User: The target is molybdenum cofactor cytidylyltransferase from Algoriphagus: MKTGVLILAAGSSSRLGKPKQLLKFGEETLLSKTIKSAQEAILGPVLVVLGSQSDLIKSTLKIDGVKWIVNQNWESGMASSLQVGLKFLEENYDPDQVLVLLSDQPFVSTELIHQLMTKKENSANGIAACSYSDTIGVPAIIEKKYFSELLNLKGDQGAKKVIKHHLDDLVQIPFENGKIDIDTQADWENLQYL

The starting nanobody, numbered sequentially, is: QVQLQESGGGLVAAGGSLRLSCAASGNVRRINVGGWYRQAPGKERELVASITSSGSTYYADSVKGRFTISRDNAKNTVYLAMASLKPEDTAVYYCAAQAGPSDEDSDDDTFGGDYWGQGTQVTVSS

Predicted starting complex, target first:
């Protein structure tokens, strides 16, 4: 089954004062860590959707083996970024499924992504997703049969809405650390004690 | 078109070593990501090790400290050095790669392709 990776990284850094995607977590940035984990775990192409400060992010990271695109309408919300990326993958790769990742989840790992792939492959389900904080969401693998629903999302809606509409076709992976994201300098400093 | 050719499999006693090779040939500029997967009888295929173009590596927990993945970019080849082999390592090993075409043969292909080898048997006797 052909898998394309879609990393949503279009959000602004208004809370942190600099591009959130470039915040250091150890020797890596949040975004570079996510890209590396995807590349290690997934054979298919990795596509990153940027918005705010795209030139700075691209020039700073200079990562090989990744396709960068810019959502000029990133202020319209999450749905527009997902849709720009999904359309690009459909036109240039024609995947059977998409892995959706965010750029602000520091504990997403190569092993977690591999577990998602394996769990889905061992099931007949069209969706594999992570469960955390009494919710279900990204990272998630969504089969092509649901792409039209992703393309009909509006505003700030994300893959979570489609996942929740198809619980009967869902396999879950526990990921309690998925509730942690980096939004502030304090969030980053608190992770230093873990 | 890119083809992956595996070599180096075979029968080895427990505690022994083997080195697998995976050479990419055809219209290939470079291997963006190379990896080794294995499938034991009656089990699902699993990722054993991978290496990115930047040299970042991943290993499954079951092989850490015993297996080493490496690459030779000049030869478009990925290697898996397997040491301290156990009967549990018995499987068909598949090379896999994401690879792009050469610049001269590139159209508007934005991603390159995903490729798999035919598999090579590794058998570890007790």
């Amino acid at each position: 089954m052909k898998t394309g990776v879609l990393i949503l990284a279009a959000g602004s850094s208004s809370r942190l004062g600099k591009p959130k995607q470039l915040l250091k977590f150890g020797e890596e940035t949040l975004l570079s860590k996510t890209i590396k984990s995807a590349q290690e775990a997934i054979l298919g192409p990795v596509l990153v959707v940027l918005g705010s400060q795209s030139d700075l992010i691209k020039s700073t990271l200079k990562i090989d083996g990744v396709k960068w695109i810019v959502n000029q309408n990133w202020e319209s919300g999450m749905a527009s970024s997902l849709q720009v990326g999904l359309k690009f993958l459909e036109e240039n790769y024609d995947p059977d499924q998409v892995l959706v990742l965010l750029s602000d989840q520091p504990f997403v790992s190569t092993e977690l992504i591999h577990q998602l792939m394996t769990k889905k492959e061992n099931s007949a389900n069209g969706i594999a997703a992570c469960s955390y904080s009494d919710t279900i969401g990204v990272p998630a693998i969504i089969e092509k049969k649901y792409f039209s629903e992703l393309l009909n999302l509006k505003g700030d809606q994300g893959a979570k809405k489609v996942i929740k509409h198809h619980l009967d076709d869902l396999v879950q992976i526990p990921f309690e650390n998925g509730k942690i994201d980096i939004d502030t300098q304090a969030d980053w400093e608190n992770l230093q004690y873990l | 078109q890119v083809q992956l050719q595996e070599s180096g499999g075979g029968l080895v006693a427990a505690g022994g070593s083997l080195r697998l090779s995976c050479a990419a040939s055809g219209n290939v500029r470079r291997i963006n990501v190379g990896g080794w997967y294995r499938q034991a009888p009656g089990k699902e295929r699993e990722l054993v090790a991978s290496i990115t173009s930047s040299g970042s590596t991943y290993y499954a927990d079951s092989v850490k400290g015993r297996f080493t993945i490496s690459r030779d970019n000049a030869k478009n080849t990925v290697y898996l050095a397997m040491a301290s082999l156990k009967p549990e390592d018995t499987a068909v090993y598949y090379c896999a790669a994401q690879a792009g075409p050469s610049d001269e043969d590139s159209d508007d292909d934005t991603f390159g392709g995903d490729y798999w080898g035919q598999g090579t048997q590794v058998t570890v006797s007790s």

Where do they meet?

Expert: The site spans the target's helical K36, Q39 and E40, loop residues L43 to P45, the D64 to K67 stretch, and the helices bearing Y93 and H114. All structures and binding changes here are predictions, not measurements.

User: What does N32F+S50T+S56Y+Y115E do to the nanobody?

Expert: By the model, it is far less likely to bind. S50 and S56 originally hydrogen-bond to the target's E40, through its backbone and side chain respectively. Bulkier replacements may crowd it, but with four mutations and no reliable pose, the cause is uncertain.

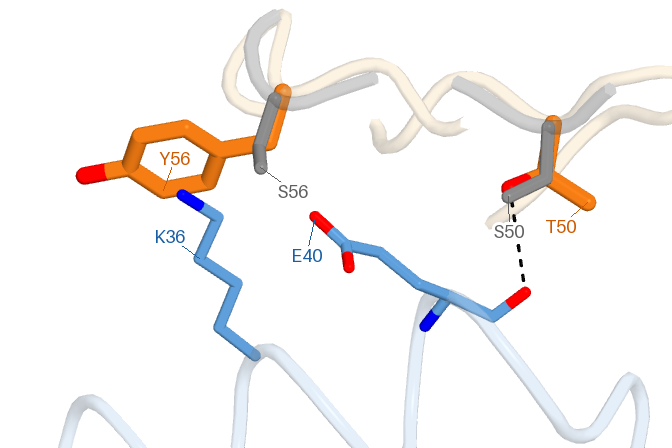
S56Y and S50T near target K36 and E40, with old side chains gray, new ones orange and target residues blue. Dashes in these pictures mark polar contacts in a single prediction; the discussion ignores those that don't recur across predictions.

User: And R30S+S53R?

Expert: Predicted binding becomes much less likely. R30S removes a salt bridge to the target's D64, while S53R puts a long side chain where serine only grazes that residue. The model cannot place this variant, and either mutation could be responsible.

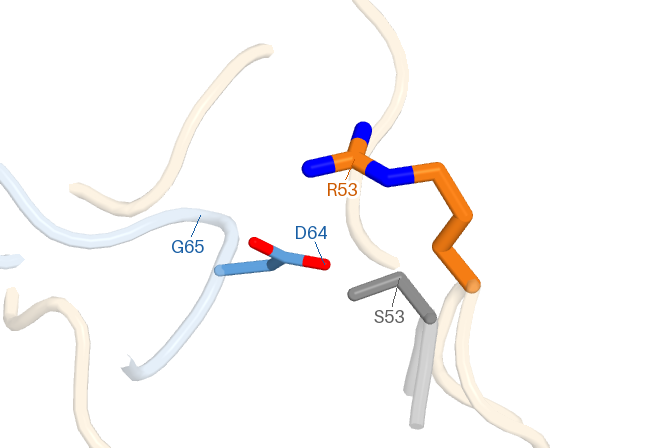
S53R overlaid on the earlier pose, near target D64 and G65.

User: How about Y58T+Y115A?

Expert: The model rates it far less likely to bind and finds no dependable pose. Y58 lies against the target's E40 and T110 and hydrogen-bonds to its E111, a span threonine probably cannot cover. Y115 has no consistent contact, though its loss could matter too.

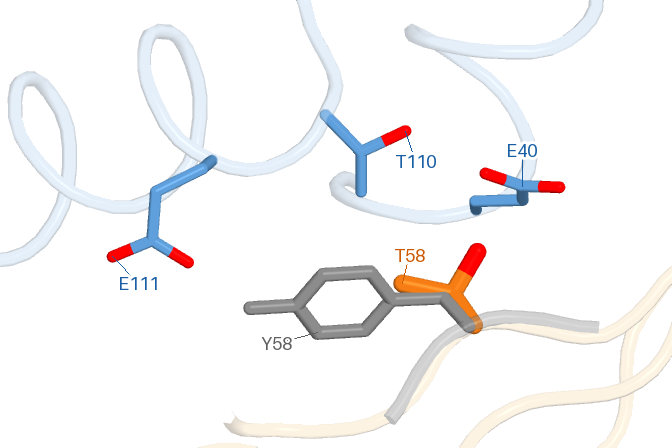
Y58T overlaid on the earlier pose, with target E40, T110 and E111.

User: What about S50R?

Expert: This mutation alone makes binding far less likely in the prediction, leaving no settled pose. Arginine might seem suited to the target's acidic E40, but serine bonds to that residue's backbone, where space is probably tight.

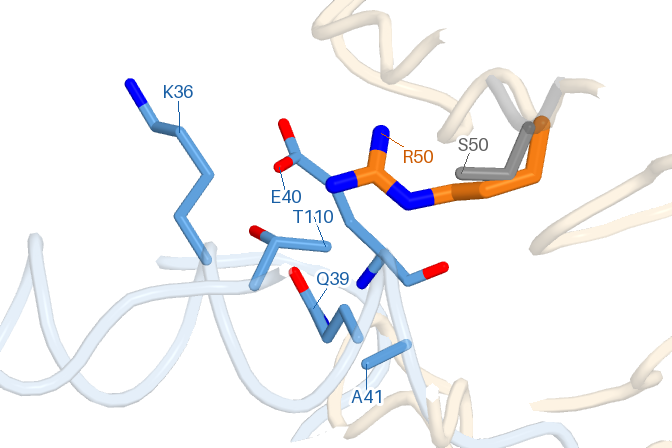
S50R overlaid on the earlier pose, near target Q39, E40 and A41.

User: And R30G+A96I?

Expert: It is less likely to bind, by the model. Glycine gives up the salt bridge to target D64, and isoleucine adds bulk where A96 already touches target L43. The resulting pose is too uncertain to separate these effects.

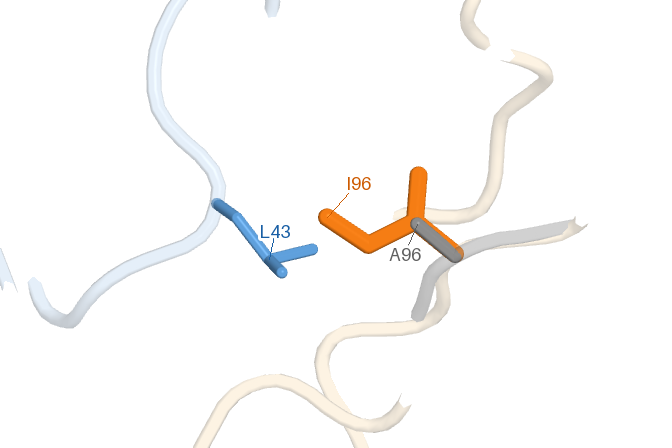
A96I overlaid on the earlier pose, beside target L43.

User: What happens with Q98F+T110V+F111I+D114N?

Expert: The model finds it more likely to bind, so it becomes the baseline. F98 trades a backbone hydrogen bond to target G44 for packing across L43, G44, P45 and Y93. N114 keeps the hydrogen bond to target Y93 and adds one to L43's backbone. The binder's I111 touches fewer residues than phenylalanine, and its V110 loses target K67. Covering this largely nonpolar patch with F98 plausibly helps, but no mutation is isolated.

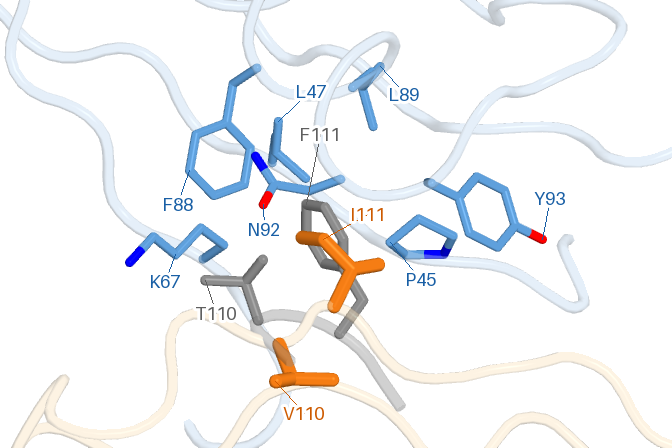
F111I and T110V near target P45, K67, F88, N92 and Y93.

User: And V28I+S102A on that baseline?

Expert: Binding is predicted to be more likely, and both mutations carry forward. Neither position steadily touches the target, before or after. S56 regains contact with target K36, but the contacts offer little explanation.

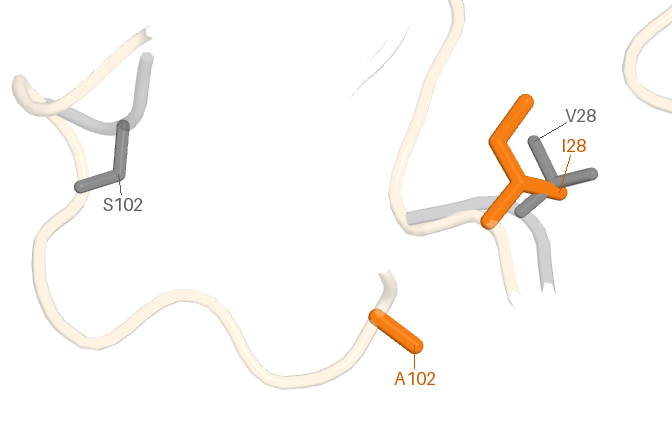
S102A and V28I, with the old binder overlaid on the new pose and no target residue nearby.

User: How does S50V+Y58M fare?

Expert: It is far less likely to bind, by the model, with no trustworthy pose. Both mutations remove hydroxyls, which likely costs the hydrogen bonds to the target's E40 backbone and E111.

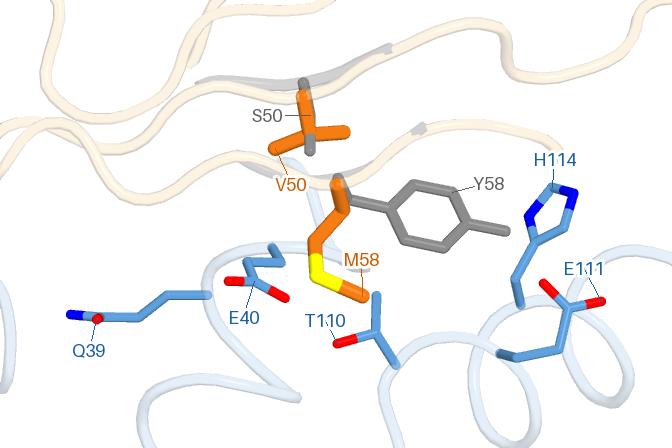
Y58M and S50V overlaid on the earlier pose, near target E40, T110 and E111.

User: What does A99I do?

Expert: The model makes it far more likely to bind, and it joins the baseline. Neither alanine nor isoleucine holds a target contact here, but the pose shifts. V33 moves from target L43 to I42, F98 leaves L43, and framework Y37 reaches target H114 and the A41 backbone. Isoleucine may act indirectly by reshaping CDR3.

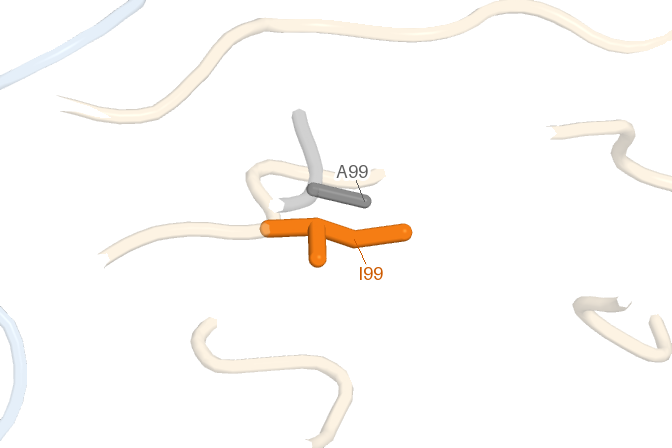
A99I, with no target residue close enough to draw.

User: And S53Y?

Expert: It is about as likely to bind, by the model, so the baseline stays. Serine's hydrogen bond to target D64 gives way to a glancing touch, suggesting that bond is dispensable.

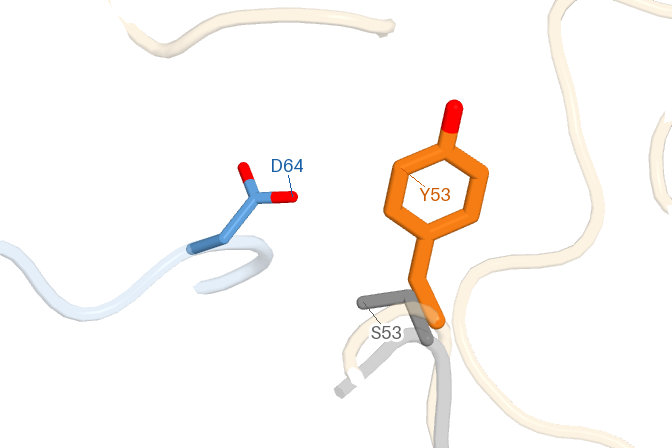
S53Y beside target D64.

User: What about R30Y?

Expert: The predicted chance of binding is essentially unchanged, and the mutation is not kept. The salt bridge to target D64 disappears, while N32 gains contact with target G65. The earlier setbacks involving R30 therefore probably reflect more than that lost bridge.

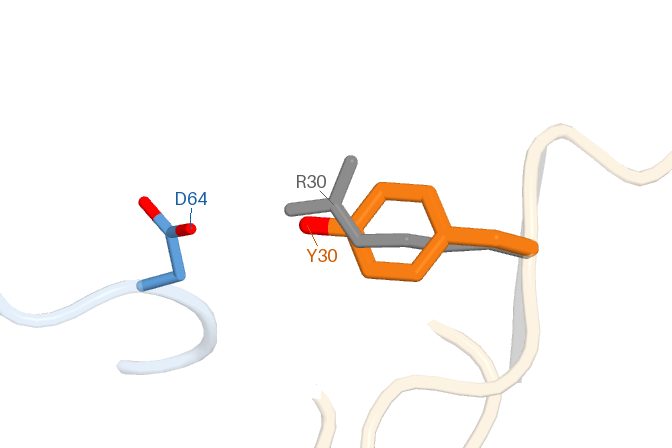
R30Y beside target D64.

User: And V33R+G34E+A96D+I111Q?

Expert: The model considers it much less likely to bind and settles on no pose. V33, G34 and A96 sit by target I42, and the binder's I111 rests on target P45, F88, N92 and Y93. Charged or polar groups probably suit these greasy surfaces poorly.

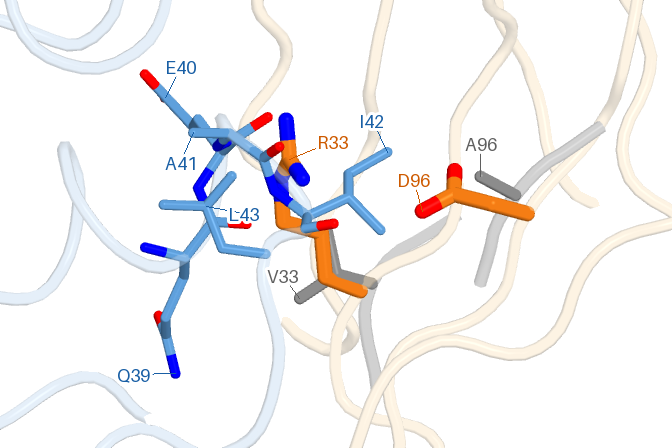
V33R and A96D overlaid on the earlier pose, near target Q39, I42 and L43.

User: How about Y58K+E104N?

Expert: Binding is far less likely, by the model, and the pose is unresolved. Lysine could pair with the target's E40 or E111, but lacks tyrosine's flat packing surface. E104 has no regular contact, making Y58K the likelier cause.

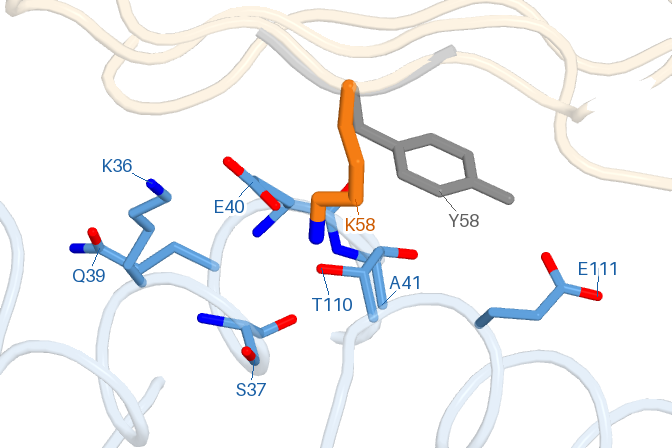
Y58K overlaid on the earlier pose, near target E40, T110 and E111.

User: And G35K?

Expert: In the prediction it is far less likely to bind. Glycine only brushes target I42, whereas lysine contacts I42 and L43 and hydrogen-bonds to the Q39 and E40 backbone. However, the pose shifts, V33 loses I42, and Y37 loses target A41 and H114. The long side chain seems to displace its neighbours.

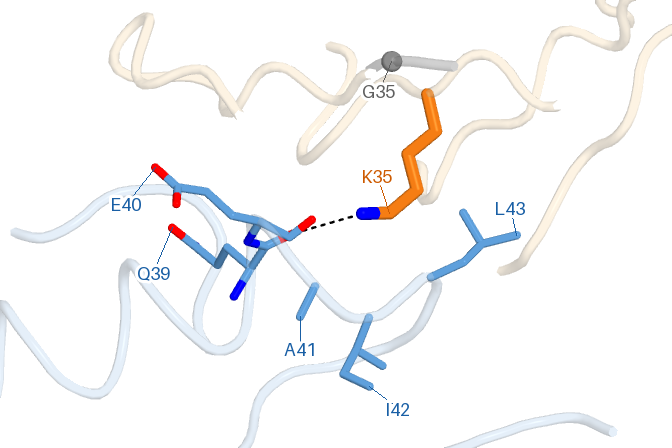
G35K among target Q39, E40, I42 and L43.

User: What comes of G100S+D108P?

Expert: It is more likely to bind, by the model, and becomes the baseline. Neither new residue steadily touches the target, and D108's faint contact with target K67 goes. Instead, D107 forms a salt bridge with K67, D109 meets target G65, and F98 packs against target Y93, while the bonds to target D64 and A41 lapse. Proline may stiffen CDR3 helpfully, though serine could also contribute.

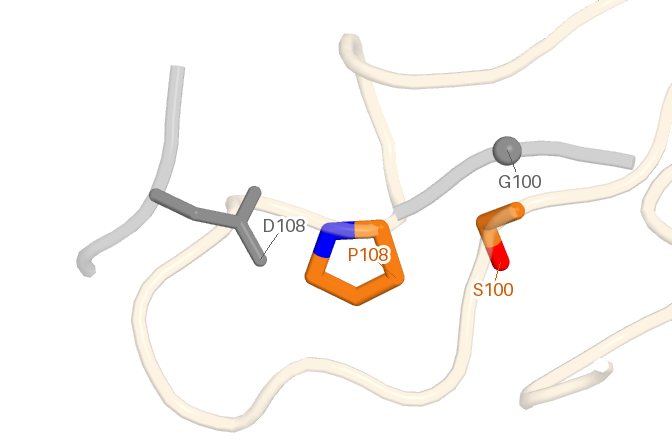
D108P and G100S, with the old binder overlaid on the new pose and no target residue nearby.

User: And S50L+G112R?

Expert: The model puts it as much less likely to bind, without a credible pose. Leucine's side chain cannot hydrogen-bond to the target's E40 backbone, and arginine adds bulk where glycine skims target Y93. Either could interfere.

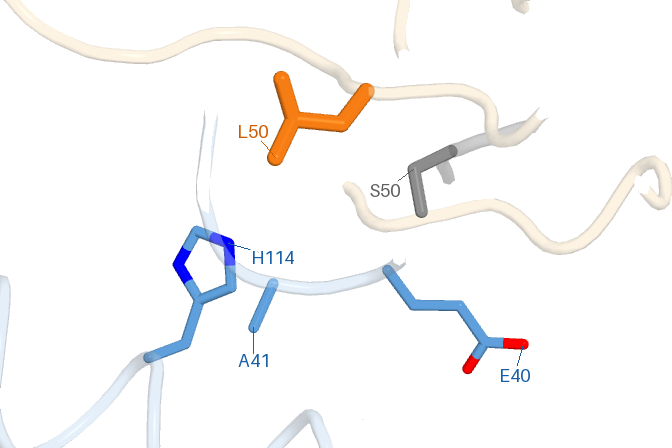
S50L near target E40, A41 and H114.

User: What about Y58A+A97L?

Expert: Predicted binding is far less likely. Alanine still touches the target's E40 but loses its T110 and E111. Position 97 makes no steady contact either way, yet D107 and D109 lose their target partners, so both mutations may contribute.

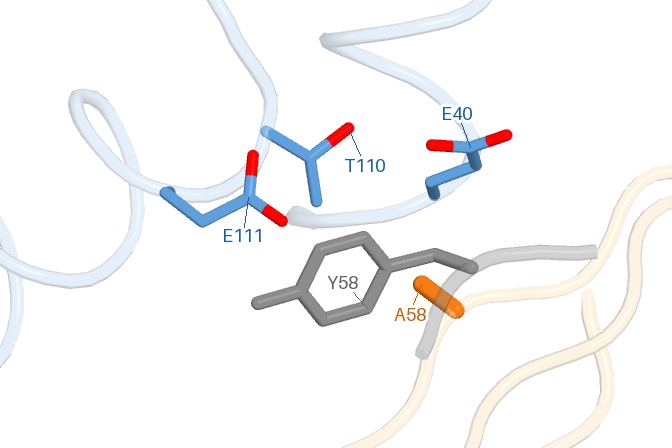
Y58A with target E40, T110 and E111.

User: Which design comes out best?

Expert: The one carrying V28I+Q98F+A99I+G100S+S102A+D108P+T110V+F111I+D114N. By the model, it is far more likely to bind than the start, with a confident interface: QVQLQESGGGLVAAGGSLRLSCAASGNIRRINVGGWYRQAPGKERELVASITSSGSTYYADSVKGRFTISRDNAKNTVYLAMASLKPEDTAVYYCAAFISPADEDSDPDVIGGNYWGQGTQVTVSS

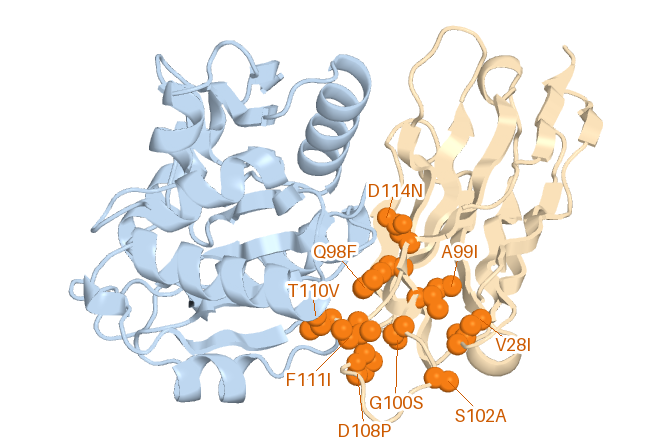
The final complex, with the target pale blue, the binder pale orange and mutated side chains as orange spheres.

User: What does this target want from a binder?

Expert: The predictions favor small hydroxyl residues around the target's E40, supplied by S50, T52 and S56, and an aromatic Y58 spanning target E40, T110 and E111. Every design replacing S50 or Y58 fares much worse, though only S50R is tested alone.

In CDR3, they favor nonpolar F98 against target G44, P45 and Y93, the binder's V110 against target K67, F88 and N92, and acidic D107 paired with K67. I99 helps without touching the target. In the framework, Y37 and L47 flank target H114, E44 hydrogen-bonds to target N122, and R45 pairs with target E121.

Bonds to target D64 appear optional. The predictions argue against long side chains at binder positions 35 and 50 and, less certainly, against charges facing the target's I42 and L43.